Fitting a minibinder to Immunity protein 21

The surface this binder covers on Immunity protein 21, from Botrimarina mediterranea, is made mostly of loops, with some strand and helix residues. It mixes aromatic rings, prolines and glycines with acidic side chains. All structures and binding effects here come from computation, not experiment.

Target sequence: MSMPSKFRLLSDWIESNGGPLVLTSTQNAKAWRGGFWEDESSHYRAACNVKGWTGLILIEGHQFAVLNDLPLPTIAANVDDSTLLIRWLYAESDEELLGAAADWVSRFDSKSVPACEIELACRPGSLVIFDSAYDGTADHGGATFEIEYPAESIRTYMVEADEQTAFLVDRLV

Starting binder, 79 residues: MEERRRRIRRKIFRRALDQLFEVIDLYKEYKGDDPEERKIFKYAIYYLLSLLRKYKTDEDDIDVDDLEEYVEDIFEEFE

This is the structural model for those sequences.
Amino acid sequence: MSMPSKFRLLSDWIESNGGPLVLTSTQNAKAWRGGFWEDESSHYRAACNVKGWTGLILIEGHQFAVLNDLPLPTIAANVDDSTLLIRWLYAESDEELLGAAADWVSRFDSKSVPACEIELACRPGSLVIFDSAYDGTADHGGATFEIEYPAESIRTYMVEADEQTAFLVDRLV
Amino acid sequence: MEERRRRIRRKIFRRALDQLFEVIDLYKEYKGDDPEERKIFKYAIYYLLSLLRKYKTDEDDIDVDDLEEYVEDIFEEFE
Repeated sequence: MSMPSKFRLLSDWIESNGGPLVLTSTQNAKAWRGGFWEDESSHYRAACNVKGWTGLILIEGHQFAVLNDLPLPTIAANVDDSTLLIRWLYAESDEELLGAAADWVSRFDSKSVPACEIELACRPGSLVIFDSAYDGTADHGGATFEIEYPAESIRTYMVEADEQTAFLVDRLV
Repeated sequence: MEERRRRIRRKIFRRALDQLFEVIDLYKEYKGDDPEERKIFKYAIYYLLSLLRKYKTDEDDIDVDDLEEYVEDIFEEFE
């Protein structure tokens, strides 16, 4: 079933080279240095140590959301006045997964309990998703997209639409 | 509920396994001369091994210790 007219993709699918993805503002991304595992102080090591599907890291007082527990292909979308990330867990096709995600969002119940939630302040403007192993301004497969509405948190939902289709939805709320 | 959770864990394990072999190929096929970039693939491999250990169920016949030995042999061959 096709989406209501308000569902709109904001990016292409974003993938890492195997490590966690990070979401932050384009301004905050300038503070992310990436790094490698054996450097206990590296930002990469900090990202890999986040527990759960979504976690928060503070670097130089700036907030970074870590999309973790499995580096899943991630796409940004907009529904009405809300921004979402959709993380690809399994499906027969991208089309079926995005259709199921759009359907889930159309029926979203605000009383639904998220799998996890972090506090992340997002002002309207430019956000970026990138591979945690690289510098936050490096041109390595990340994506920048615009949000129109502020958010104070990210709520992550684990959705199994059927036995063949599952994804995560990160709602910026 | 327990069956659903085990099914999801099994699917996560299989996805992490597929991704591990993709990153192993990136490591082996790296043609550049920047040793730091090649290390990024090596570290992603260790991260994915840790996820395999976390999500392994009794239904998975794969021994993650054997996988780790396999990748260590690859590191020795290509480094």

The binder meets the target with its first two helices. Each design makes substitutions in the parent, the best binder so far.

What does Y47→D do in the second helix?

Prediction: The design comes out behind the parent. Y47 lies against target G19, P20, C48 and P71 and hydrogen-bonds to N68. The variant cannot be placed reliably, but a short, charged side chain probably suits this largely nonpolar patch less well than a ring.

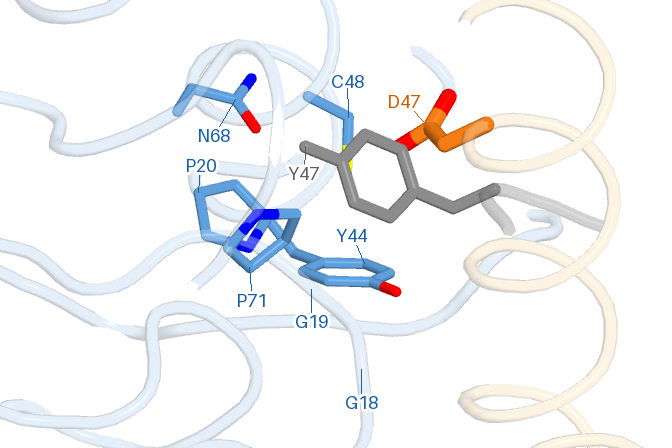
Y47→D near target G19, P20, C48, N68 and P71, with the old side chain gray, the new one orange and target residues blue. In every panel, a dashed line is a polar contact in that particular model; the text counts only contacts that most of the models share.

How do R15→G, Y47→Q and L48→T fare together?

Prediction: They come out far behind. In the parent, R15 rests on target L70, P73 and W88, while binder Y47 and L48 share target P71. No dependable complex emerges. Lost packing across both helices is a plausible cause, though no single substitution can be blamed.

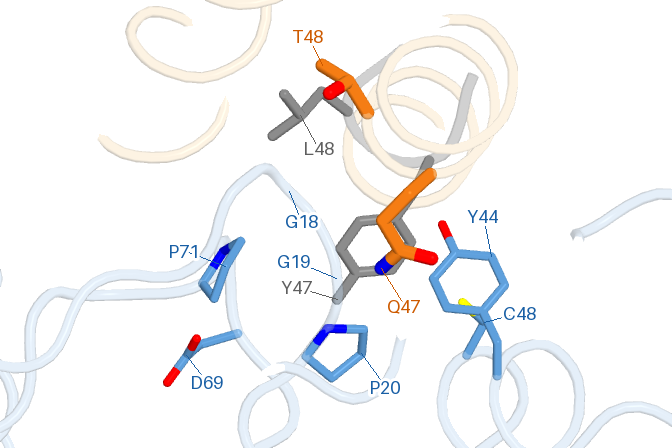
Y47→Q and L48→T near target G19, P20, C48 and P71.

What about combining K11→Y, E36→D and Y43→H?

Prediction: This combination falls behind. K11 originally meets target Y90, E36 grazes target F36, and Y43 lies against target W37 and E38, hydrogen-bonding to the latter. The new contacts are uncertain, and the three effects cannot be separated.

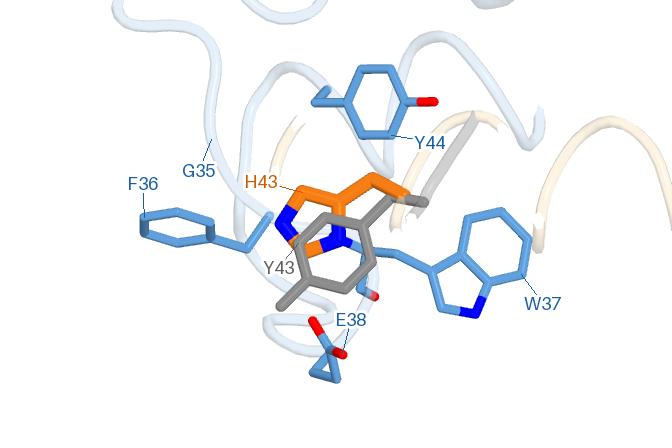
Y43→H beside target F36, W37, E38 and Y44.

What follows from Q19→L in the first helix?

Prediction: The design lands far behind. Q19 only brushes target S16, G18, L70 and P71, which hardly explains so large a drop. The variant's placement is unresolved, but leucine may sit poorly beside the loop's polar backbone.

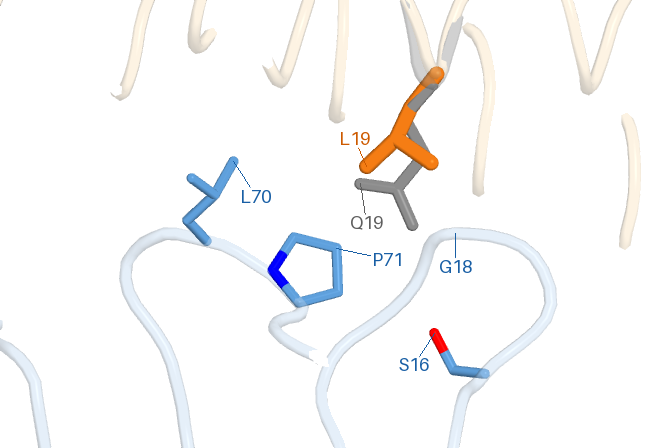
Q19→L, laid onto the parent's pose, near target S16, G18, L70 and P71.

How does K11→A compare?

Prediction: It comes out about level, and the parent is kept. Alanine touches target Y90 from the first helix, as lysine does, suggesting that this contact needs neither a long side chain nor a charge.

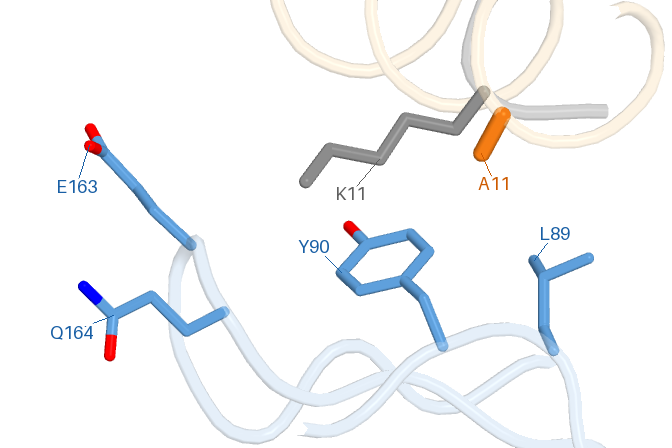
K11→A near target L89, Y90 and E163.

What happens with R15→V alone?

Prediction: It finishes far behind. Arginine stretches from the first helix across target L70, P73 and W88. With valine there is no trustworthy arrangement to inspect, but its short, branched side chain probably cannot span that surface.

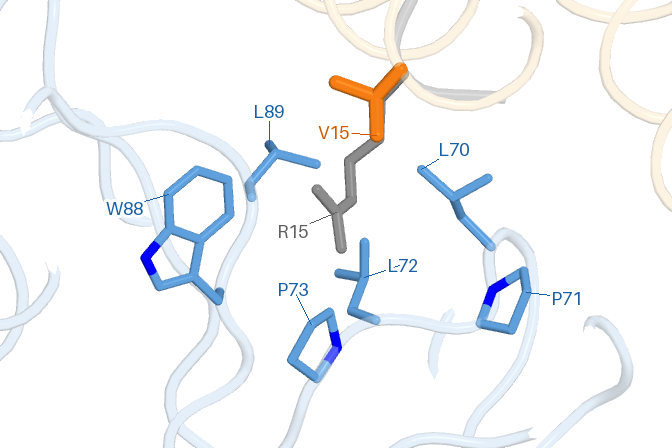
R15→V, laid onto the parent's pose, near target L70, P73, W88 and L89.

Where does R7→V leave the binder?

Prediction: Behind the parent. R7, early in the first helix, forms a salt bridge with target E160 and leans on E163. The variant's contacts are unclear, but valine cannot pair with an acid, which likely matters here.

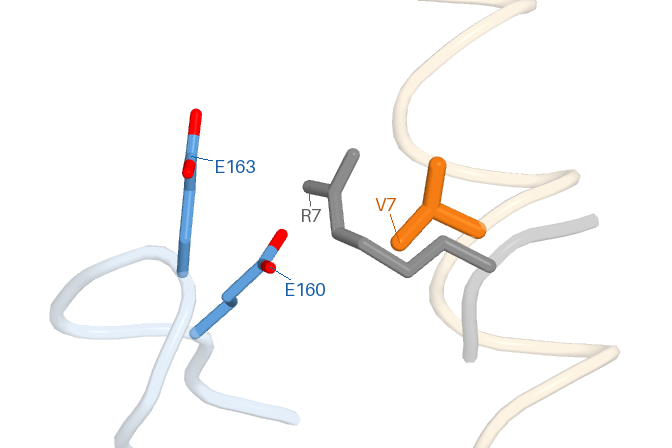
R7→V beside target E160 and E163.

What is the effect of Y43→K?

Prediction: The design comes out behind. Tyrosine contacts target W37 and E38 from the second helix. Lysine could in principle pair with that glutamate, but the model settles on no clear complex, so the cause remains open.

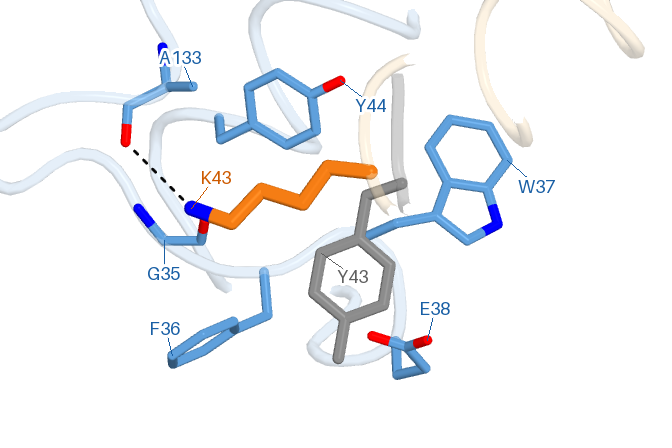
Y43→K near target F36, W37, E38 and Y44.

How does Q19→K fare?

Prediction: It comes out ahead and becomes the parent. Where glutamine makes only glancing contact, lysine forms a salt bridge with target E15 and a hydrogen bond to the backbone of target S16. A positive, hydrogen-donating tip seems to suit this loop, consistent with leucine's poor showing.

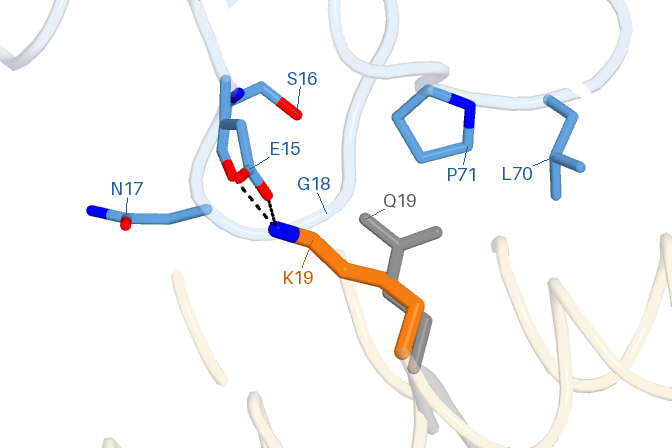
Q19→K near target E15, S16, N17 and G18.

With K19 in place, what do I8→D, E36→Y and Y55→H do?

Prediction: Together they fall far behind. In the parent, I8 sits against target M158, E36 against target F36, and Y55 hydrogen-bonds to target D69. A charge beside methionine could be costly, but the variant's position is uncertain and no substitution is tested alone.

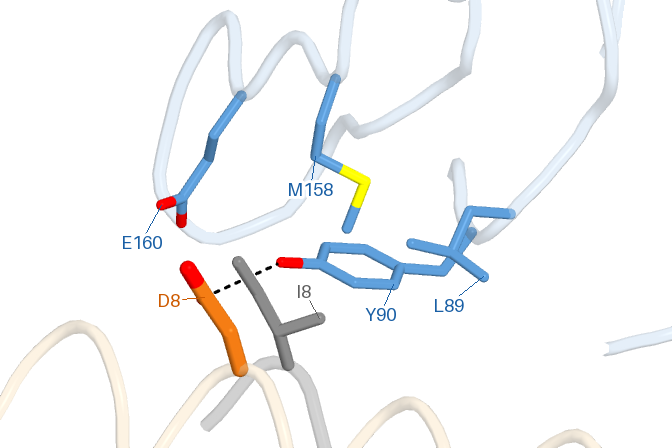
I8→D near target L89, Y90, M158 and E160.

What comes of A44→V in the second helix?

Prediction: The design trails the parent. Both side chains touch target G18. Binder K19 and Y55 gain packing, while binder K39 loses target F36 and binder F41 loses target N17. Extra bulk against the glycine may nudge the helix out of place.

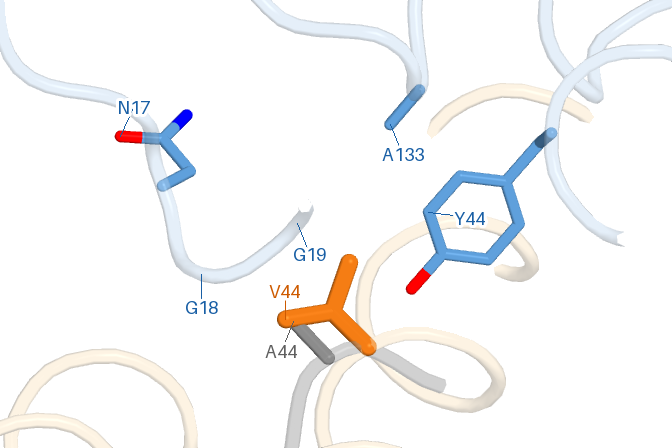
A44→V near target N17, G18, G19 and Y44.

How does L51→Y compare with the parent?

Prediction: The two finish roughly even, so leucine stays. Tyrosine keeps the packing against target D69 and L70 and adds hydrogen bonds to target N68 and the D69 backbone. Binder A16 gains target L70, while binder I12 loses target W53. New hydrogen bonds need not bring a net gain, perhaps because they replace bonds to water.

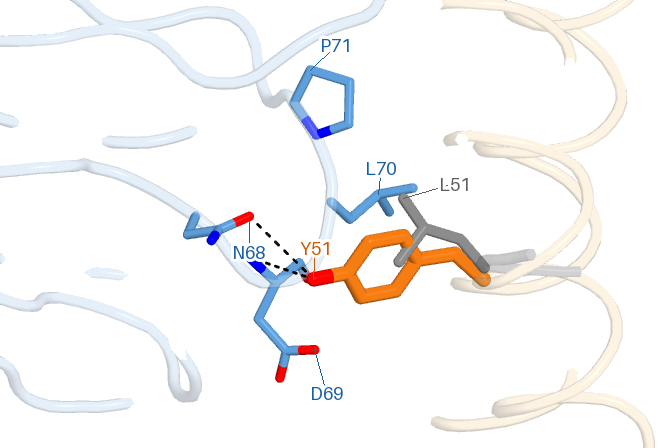
L51→Y beside target N68, D69, L70 and P71.

What does the charge reversal E37→R do?

Prediction: It puts the design behind. Glutamate lies against target Y134 and hydrogen-bonds to it, whereas arginine merely skims target N17 and Y134. Contacts also shift elsewhere, but losing an acceptor for the tyrosine's hydroxyl is a likely cost.

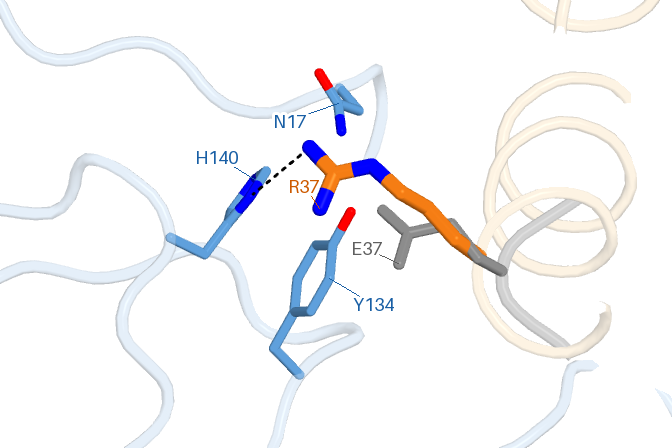
E37→R near target N17, Y134 and H140.

What happens with Y43→G?

Prediction: The design comes out far ahead and is the new parent. Tyrosine's contacts with target F36, W37 and E38 disappear, and the backbones of binder G43 and A44 now hydrogen-bond to target Y44. Removing the side chain apparently lets that target ring reach the helix, room that histidine and lysine would not provide. Binder E22 also moves away from the like-charged target E15, but it does so with A44→V and E37→R too, making this a weaker explanation.

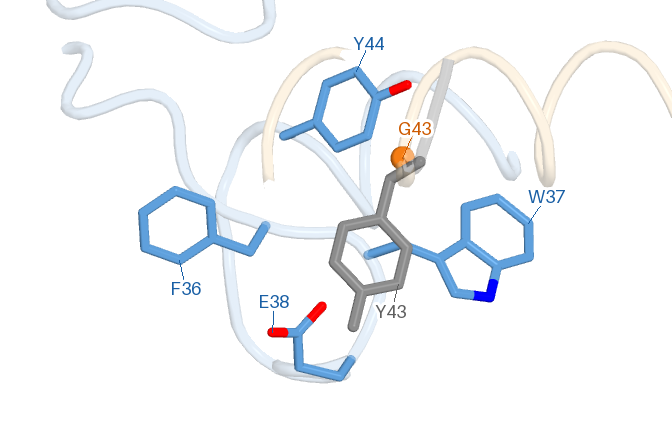
Y43→G beside target F36, W37, E38 and Y44.

With K19 and G43 carried forward, what does Y47→F change?

Prediction: The result is about level, and tyrosine is retained. Phenylalanine gives up the hydrogen bond to target N68 but still covers target G19, P20, W37 and C48, and adds P71. Set beside the aspartate result, this suggests that the ring matters more than its hydroxyl.

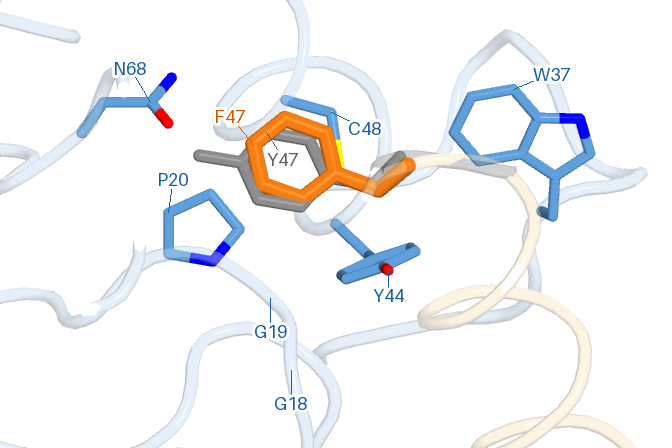
Y47→F among target G19, P20, W37, C48 and N68.

How do E36→D, K39→R and S50→V fare along the second helix?

Prediction: They come out ahead, and all are kept. D36 and R39 preserve contact with target F36, and R39 maintains the salt bridge to target E38. V50 reaches target W37, where serine has no lasting contact. That nonpolar packing may help, but the gain belongs to the group.

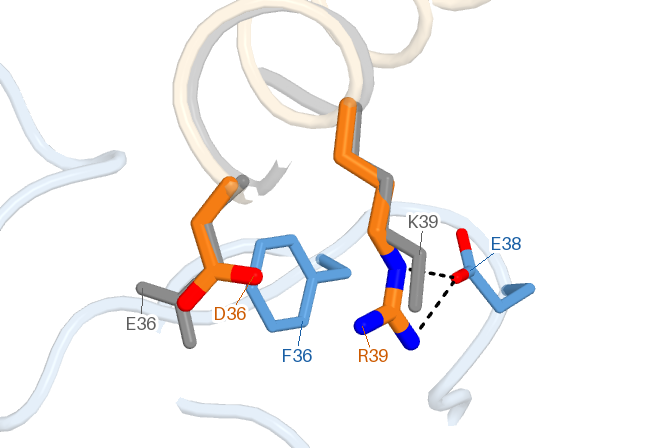
K39→R and E36→D beside target F36 and E38.

This design is the best overall, far ahead of the start in the prediction. It carries Q19→K, E36→D, K39→R, Y43→G and S50→V.

Final sequence: MEERRRRIRRKIFRRALDKLFEVIDLYKEYKGDDPDERRIFKGAIYYLLVLLRKYKTDEDDIDVDDLEEYVEDIFEEFE

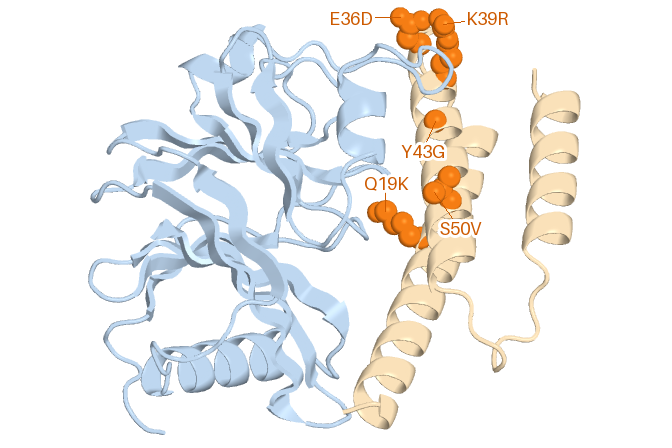
The final complex, with the target pale blue, the binder pale orange and side chains that differ from the start as orange spheres.

On the binder's first helix, the predictions favor long, positive side chains: R7 by target E160, R15 across target L70 and W88, and K19 by target E15. Position 11 tolerates alanine.

On the second helix, they favor glycine at 43 and alanine at 44, leaving the backbone open to target Y44, an aromatic ring at 47 over target G19 and P20, and glutamate at 37 for target Y134. Position 51 accepts leucine or tyrosine, while D36, R39 and V50 are supported only as a set. The predictions argue against valine at 7, 15 or 44, leucine at 19, arginine at 37, lysine at 43 and aspartate at 47.